A nanobody against the delta subunit of ATP synthase

The binder covers a helical surface of ATP synthase subunit delta from Lactobacillales, where hydrophobic side chains lie among charged ones. All structures and binding changes here are computer predictions, with nothing measured in the lab.

Target sequence: MALDKATIAKRYAVALFELTHDQGTDADTLAELTAIRDILVQNPEFTKALLSLRIDEAAKRNMLATLSEGTSQVVANLIQMTYDYRRIQNLPAIITKYEELVNKAAGVVNAEVQTAVPLSDEQVSRLKEQLVQRYQANEVRLTQIVDEDLLGGVIVKANDQILDGSLATKLAAIRQSIIR

Starting nanobody: QVQLVESGGGLVQAGGSLRLSCAASGRTLSYKNVGWFRQAPGKEREFVAAITGIEDGTYYADSVKGRFTISRDNAKNTVYLQMNSLKPEDTAVYYCAAASAFRPKLRTEEEYDYWGQGTQVTVSS

A model of the two together, with the target as the first chain:
Amino acid sequence: MALDKATIAKRYAVALFELTHDQGTDADTLAELTAIRDILVQNPEFTKALLSLRIDEAAKRNMLATLSEGTSQVVANLIQMTYDYRRIQNLPAIITKYEELVNKAAGVVNAEVQTAVPLSDEQVSRLKEQLVQRYQANEVRLTQIVDEDLLGGVIVKANDQILDGSLATKLAAIRQSIIR
Amino acid sequence: QVQLVESGGGLVQAGGSLRLSCAASGRTLSYKNVGWFRQAPGKEREFVAAITGIEDGTYYADSVKGRFTISRDNAKNTVYLQMNSLKPEDTAVYYCAAASAFRPKLRTEEEYDYWGQGTQVTVSS
């Protein structure tokens, strides 16, 4: 029975997290892996080439060496393992799951807010406070996206959950609490 | 931090079967490489079998291939070694060992960080 992508990502990410958490290297490892994920996402032909039967093995080894250049041994090992087991297409998902584990252990919630106009510093602070309370977090990192096509609505995503309808009410309340 | 405990050893007639268990306390064996090694009196400890932490790949010494089966039950936090068609030369103390899934040399005892105290298997003629 073939493993699905979520199960593969969980197995690799949990194994990696157990190692890096014991070593106290979670933050450094996550920074390295974030750069690797960005490279792979921005260059999808790189992954296709590593999976291709038409590219010889020496060329693929050079591609892996390039990707691993400057990384820690743990990250280089992860890259090599996913190549050897033909899981390289899953590597971005593995990194994303690993990020979730690191953030959960650190009490960090990443949230994205989309509005029609930029929020003020006070509105950002109040939204962070609401999200801290909602998710019982130690820290909320807020990424603001301004979409002028929103006709007065607000979209908030946190932990892959979208907060609709009720958020417009909460944002209005936040604006009222800081207009003074 | 990981404490490993082997069980299931004992005395068995040649041709018989035993199942060894390796359980951990404190931490899970899930997502770890687990190996079985054995040491007969007067001999060096030798590799028997291993299971990888992520892909559940299995590896066996030539002397036990086809007779022994390693398996993992994550729900019970236990790794098993099923030993069939036992021979007197299988008589040894059997040790389980665990390591990060990112250790590449499964047959090499230096690659394992945590070891149990061992369980005696004796196969009589």
């Amino acid at each position: 029975m073939a493993l699905d992508k979520a199960t593969i990502a969980k197995r690799y990410a949990v194994a990696l997290f157990e190692l890096t958490h014991d070593q106290g290297t979670d933050a450094d490892t996550l920074a390295e892996l974030t750069a690797i994920r960005d490279i792979l996402v921005q260059n999808p032909e790189f992954t296709k080439a590593l999976l291709s039967l038409r590219i010889d093995e020496a060329a693929k080894r050079n591609m892996l060496a390039t990707l691993s250049e400057g990384t820690s041994q743990v990250v280089a090992n992860l890259i090599q393992m996913t190549y050897d087991y033909r899981r390289i297409q899953n590597l971005p998902a593995i990194i994303t799951k690993y990020e979730e584990l690191v953030n959960k252990a650190a009490g960090v919630v990443n949230a994205e807010v989309q509005t029609a106009v930029p929020l003020s510093d006070e509105q950002v602070s109040r939204l962070k406070e609401q999200l801290v309370q909602r998710y019982q977090a130690n820290e909320v990192r807020l990424t603001q996206i301004v979409d002028e096509d929103l006709l007065g609505g607000v979209i908030v995503k946190a932990n892959d959950q979208i907060l609709d309808g009720s958020l417009a009410t909460k944002l209005a309340a936040i604006r009222q609490s800081i207009i003074r | 931090q990981v404490q490993l405990v082997e069980s299931g050893g004992g005395l068995v007639q040649a041709g018989g079967s035993l199942r060894l268990s390796c359980a951990a306390s404190g931490r899970t064996l899930s997502y770890k490489n687990v190996g079985w090694f054995r040491q007969a009196p007067g001999k060096e400890r030798e590799f028997v079998a291993a299971i990888t932490g992520i892909e559940d790949g299995t590896y066996y010494a030539d002397s036990v291939k086809g007779r022994f089966t390693i398996s993992r039950d994550n729900a019970k936090n236990t790794v098993y070694l099923q030993m069939n068609s036992l021979k007197p030369e299988d008589t040894a103390v059997y040790y389980c060992a665990a390591a990060s899934a990112f250790r590449p040399k499964l047959r090499t005892e230096e690659e394992y960080d945590y070891w149990g105290q061992g369980t005696q298997v004796t196969v009589s003629s």

Numbering is sequential along each chain, not by an antibody scheme. The nanobody's CDR1 loop meets target R11, V14, A15, E18 and D22. CDR2 reaches target R11, Y12, A15, Y85 and R87, and CDR3 lies against target A15, L16, L19, L78 and M81. Substitutions are always in the binder, and each mutant is made from and compared with the current lead, initially the starting nanobody.

Q: S100 in CDR3 only grazes target L19. What does S100V do?

A: The prediction is essentially unchanged, and the lead stays. Valine rests against L19, but binder F102 loses its contact with that leucine, so one hydrophobic contact may simply replace another.

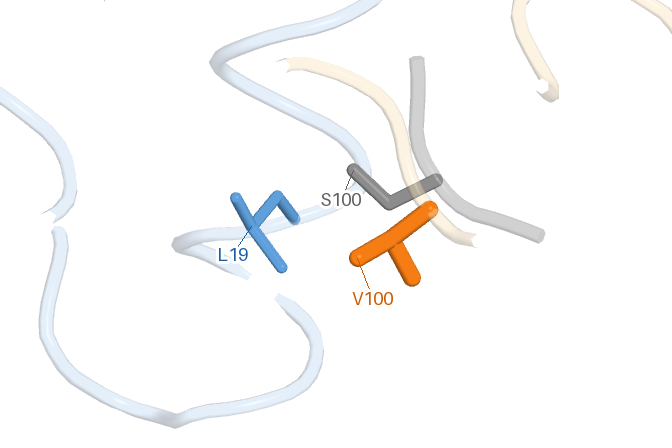
S100V beside target L19, with the old side chain gray, the new one orange and target residues blue. In every panel, a dashed line is a polar contact in that particular model; the description keeps to bonds found in a majority of the models.

Q: Binder R27 forms a salt bridge with target D22, E55 engages target Y12, Y85 and R87, S100 grazes L19, and F102 sits among A15, L16, L19, L78 and M81. What happens with R27S, E55R, S100N and F102M together?

A: This mutant is a far poorer predicted binder, and the model cannot place it reliably. Both salt bridges lose their acid-base pairing and an aromatic ring is removed, but no single substitution can be blamed.

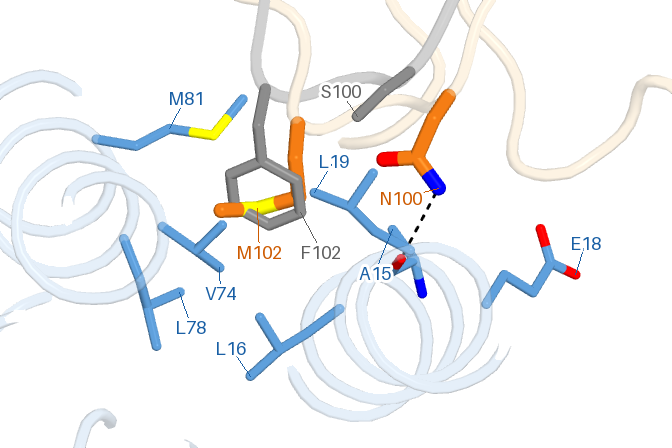
F102M and S100N, with target residues including A15, L16, L19 and M81.

Q: E55 in CDR2 hydrogen-bonds to target Y12, lies against Y12 and Y85, and pairs with R87. How does E55G alone fare?

A: It brings a large predicted loss, with no dependable binding position. Glycine has no side chain to make those interactions, which suggests that the glutamate anchors this loop.

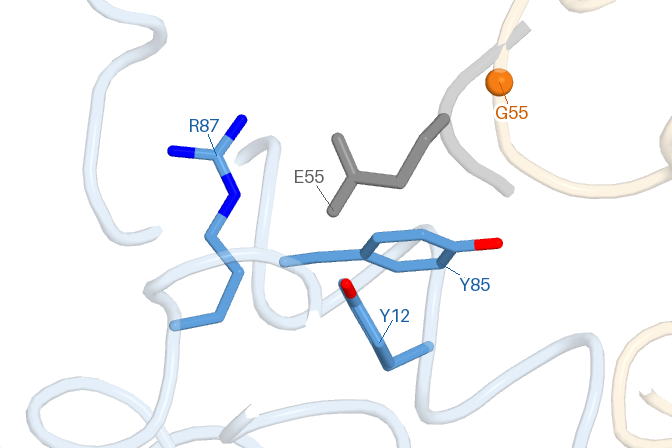
E55G with target Y12, Y85 and R87.

Q: Binder I54 touches target R11, Y12 and A15, and its backbone hydrogen-bonds to R11. What about I54W?

A: The mutant falls far behind in the prediction, and its placement is uncertain. Tryptophan is probably too bulky for a position held so close to the target helix.

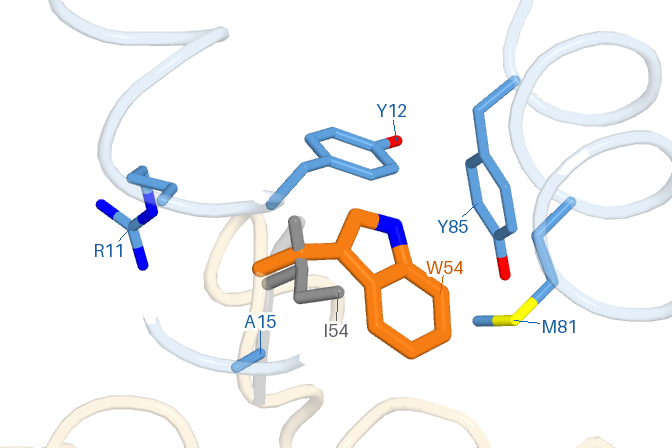
I54W with target R11, Y12, A15, M81 and Y85.

Q: Binder R27 pairs with target D22 and E55 with target R87, while T52 and Y59 in CDR2 brush target Y85. What comes of R27K, T52R, E55Y and Y59R?

A: A much weaker binder is expected, and no trustworthy complex emerges. Losing the acid at 55 could be enough, and new arginines near target R87 may add repulsion.

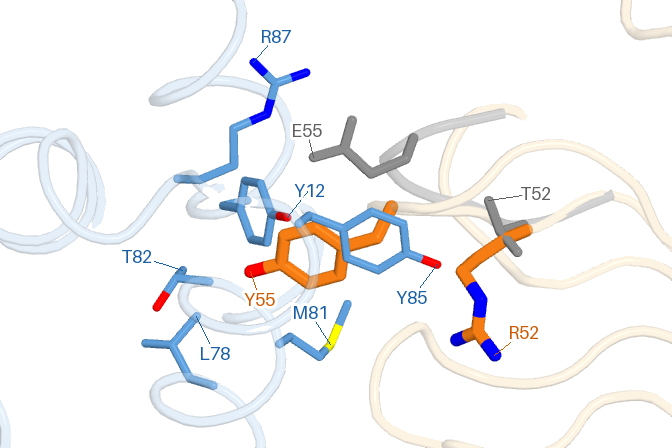
E55Y and T52R laid onto the earlier design's pose, near target Y12, Y85 and R87.

Q: Binder K32 pairs with target E18, E55 pairs with R87, D56 lightly touches R11, and F102 occupies the hydrophobic patch. How do K32Y, E55W, D56Q and F102I perform?

A: By the model, this mutant is far less likely to bind, and it finds no settled position. Charges that complement the target disappear along with the ring at 102, so the causes cannot be separated.

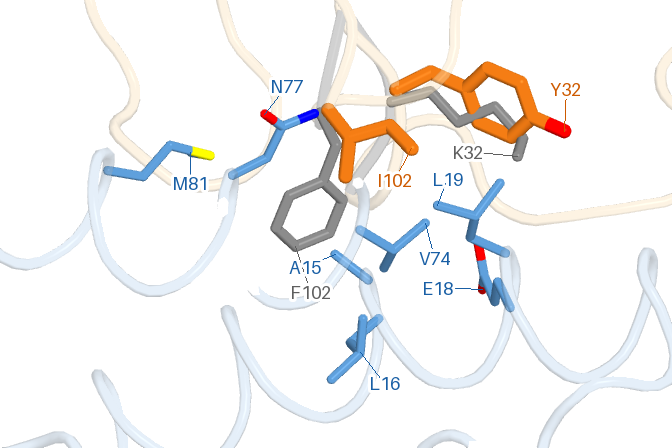
F102I and K32Y laid onto the earlier design's pose, near target A15, L16, E18, L19 and M81.

Q: E55D keeps the negative charge of the residue that links target Y12 and R87. What is the result?

A: It is a large predicted loss, with no reliable placement. Aspartate is one carbon shorter, so the site seems to need glutamate's reach as well as its charge.

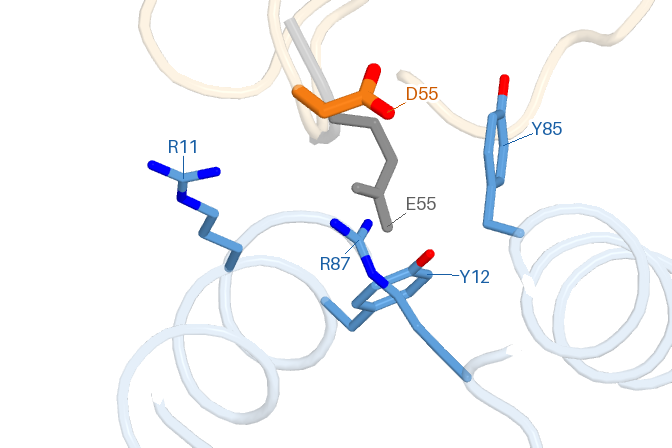
E55D with target R11, Y12, Y85 and R87.

Q: I54V trims the side chain lying against target R11, Y12 and A15. Does the prediction move?

A: It stays about level, and the lead is unchanged. Valine gives up A15 but keeps the R11 and Y12 contacts and the backbone hydrogen bond. The position apparently accepts a little less bulk more readily than much more.

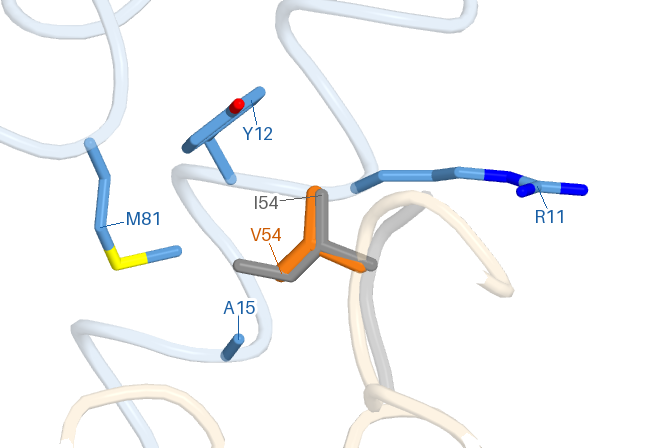
I54V with target R11, Y12, A15 and M81.

Q: Binder I54 and E55 both touch target Y12, while D56 and S100 skim target R11 and L19 respectively. What follows from I54V, E55W, D56N and S100T?

A: The mutant comes out far behind in the prediction and cannot be positioned with confidence. Since I54V alone is tolerated and the single substitutions at 55 are not, E55W is the likeliest cause, though it is not isolated.

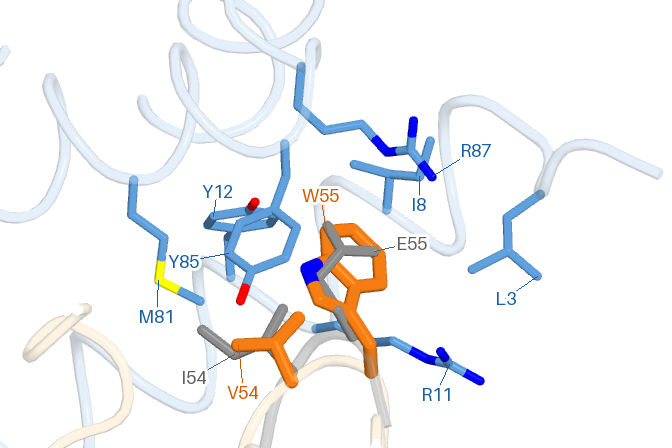
E55W and I54V, with target residues including R11, Y12, Y85 and R87.

Q: S30 in CDR1 makes only slight contact with target E18. What does S30E do?

A: It gives a better predicted binder, which becomes the current lead. The glutamate also just brushes E18, so its contacts do not explain the gain. Attraction to nearby target R11 is one possibility.

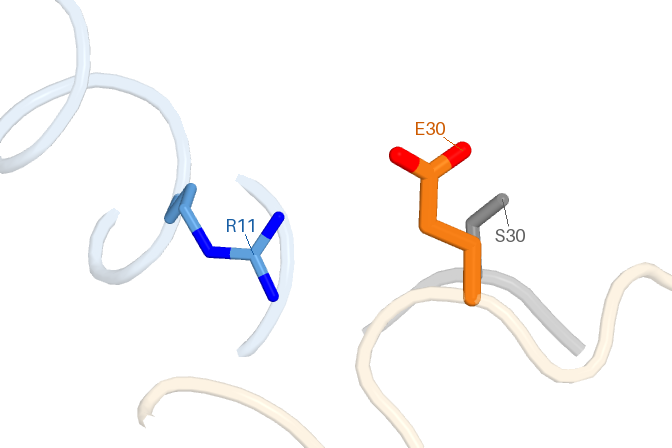
S30E with target R11.

Q: In this lead, binder R27, K32 and D56 form salt bridges with target D22, E18 and R11 respectively, and A101 grazes A15 and M81. How do R27Y, K32V, D56S and A101V fare?

A: The predicted loss is large, and the lead stands. Positions 27, 32 and 56 lose steady contact with the target. V101 leans on M81 and binder E30 pairs with R11, but these apparently cannot make up for the missing salt bridges.

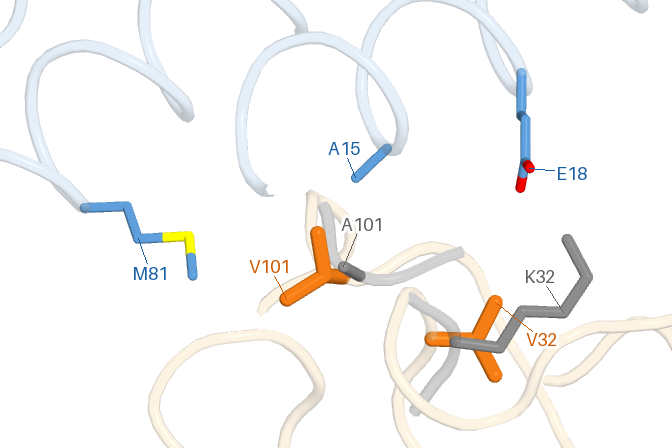
A101V and K32V with target A15, E18 and M81.

Q: G57 in CDR2 and R107, T108 and E109 in CDR3 have no lasting contact with the target. What happens with G57A, R107G, T108R and E109P?

A: The mutant comes out ahead in the prediction, and all four substitutions are carried forward. A57 now rests on target Y85, and binder E55 lies more closely against R87. The new CDR3 residues stay off the target but could influence loop shape, so the credit belongs to the set.

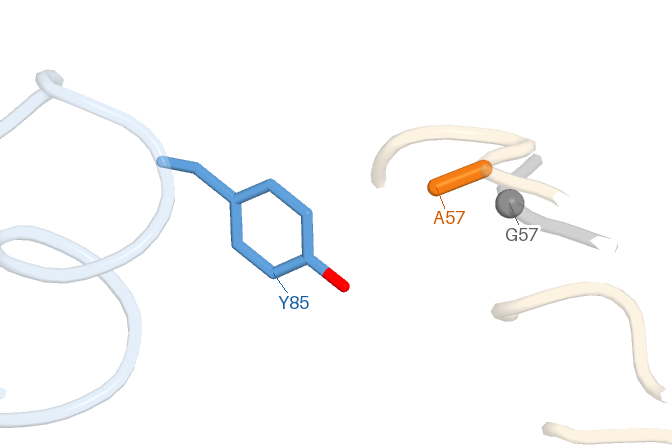
G57A with target Y85.

Q: Binder Y31 covers target R11, V14 and A15, N33 has no steady contact, and S100 grazes L19. F102 fills the hydrophobic patch and now hydrogen-bonds to target N77 through its backbone. What do Y31F, N33P, S100N and F102L do?

A: They make a poorer predicted binder and are not kept. F31 preserves the tyrosine's contacts, while positions 33 and 100 remain marginal. L102 holds only A15 and L19, which may explain the loss despite new contacts elsewhere, including a hydrogen bond from binder R103 to target N77.

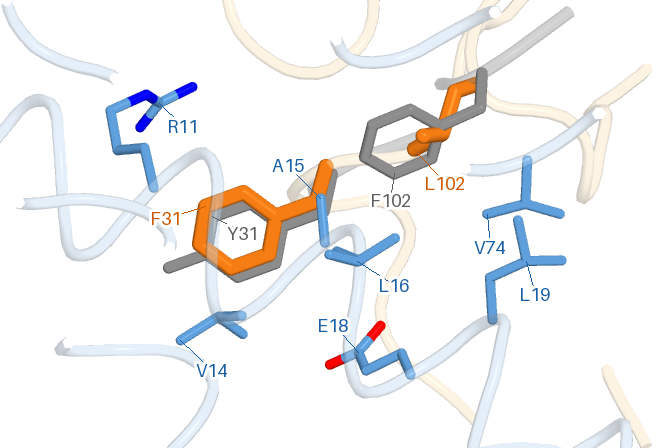
F102L and Y31F, with target residues including R11, V14, A15, L16 and L19.

Q: Binder V34 is off the interface, T52 brushes target Y85, S100 grazes L19, and F102 reaches across to L78 and M81. What about V34M, T52S, S100N and F102L?

A: This mutant is expected to be a much weaker binder. N100 hydrogen-bonds to the backbone of target A15, and binder K32 regains its salt bridge with E18. However, L102 shifts toward Y12 and loses N77, L78 and M81, while binder Y31 and I54 slip off A15 and E55 lies less closely against Y12. Leucine may not span the patch, although the other substitutions could contribute.

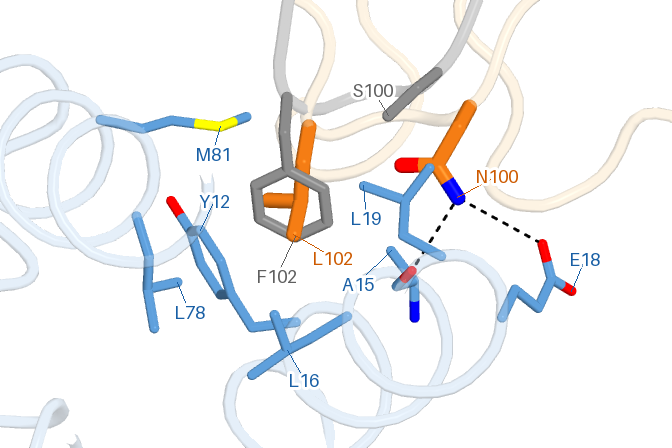
F102L and S100N, with target residues including Y12, A15, L19, L78 and M81.

Q: P104 in CDR3 lightly touches target N77. How does P104L fare?

A: It yields a predicted gain and becomes the current lead. Leucine lies against target N77, Q80 and M81, probably extending the buried surface beside binder F102.

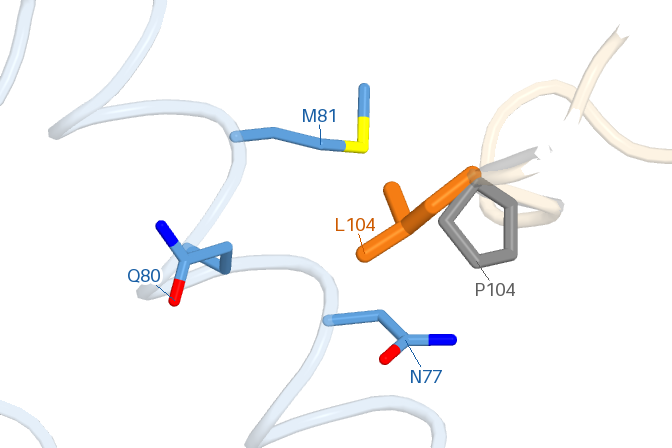
P104L with target N77, Q80 and M81.

Q: Binder Y31 and I54 flank target R11 and A15, E55 links Y12 and R87, and L104 covers N77, Q80 and M81. What comes of Y31W, I54W, E55V and L104N?

A: The mutant is far less likely to bind, by the model, and has no convincing placement. I54W alone already causes a large predicted loss, and E55 is gone too, so little can be learned about the other substitutions.

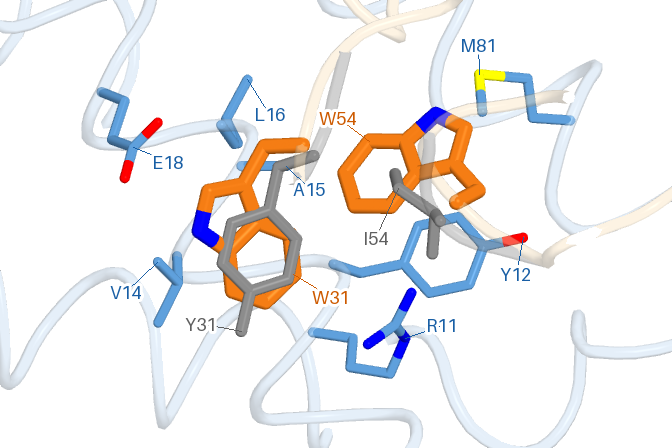
I54W and Y31W laid onto the earlier design's pose, near target R11, Y12, V14 and A15.

The best design overall carries S30E, G57A, P104L, R107G, T108R and E109P. It is a far better predicted binder than the starting nanobody, with a confidently modelled interface.

Final sequence: QVQLVESGGGLVQAGGSLRLSCAASGRTLEYKNVGWFRQAPGKEREFVAAITGIEDATYYADSVKGRFTISRDNAKNTVYLQMNSLKPEDTAVYYCAAASAFRLKLGRPEEYDYWGQGTQVTVSS

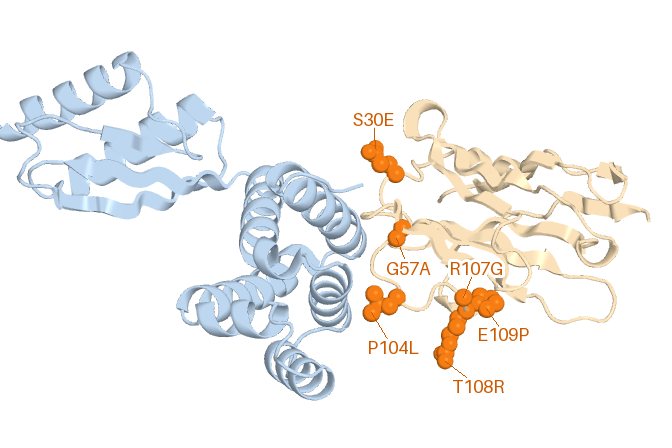
The final complex, with the target pale blue, the binder pale orange and side chains that differ from the start as orange spheres.

For this target, the predictions most clearly favor glutamate at binder position 55, reaching target Y12, Y85 and R87. Beside it, position 54 suits a compact branched side chain, isoleucine or valine, with the backbone bonded to target R11. Phenylalanine at 102 spans the hydrophobic patch from A15 to M81, and leucine at 104 extends that coverage to N77 and Q80.

Around this core, the favored design keeps an aromatic ring at 31 over target R11, V14 and A15, arginine at 27 facing D22, and A57 and Y59 against Y85. Glutamate at 30 helps in the prediction for unclear reasons, and position 100 accepts serine or valine.

The predictions argue against shortening or replacing E55, putting tryptophan at 54, and removing several complementary charges at once. Replacing F102 also looks unfavorable, though it is only tried alongside other substitutions.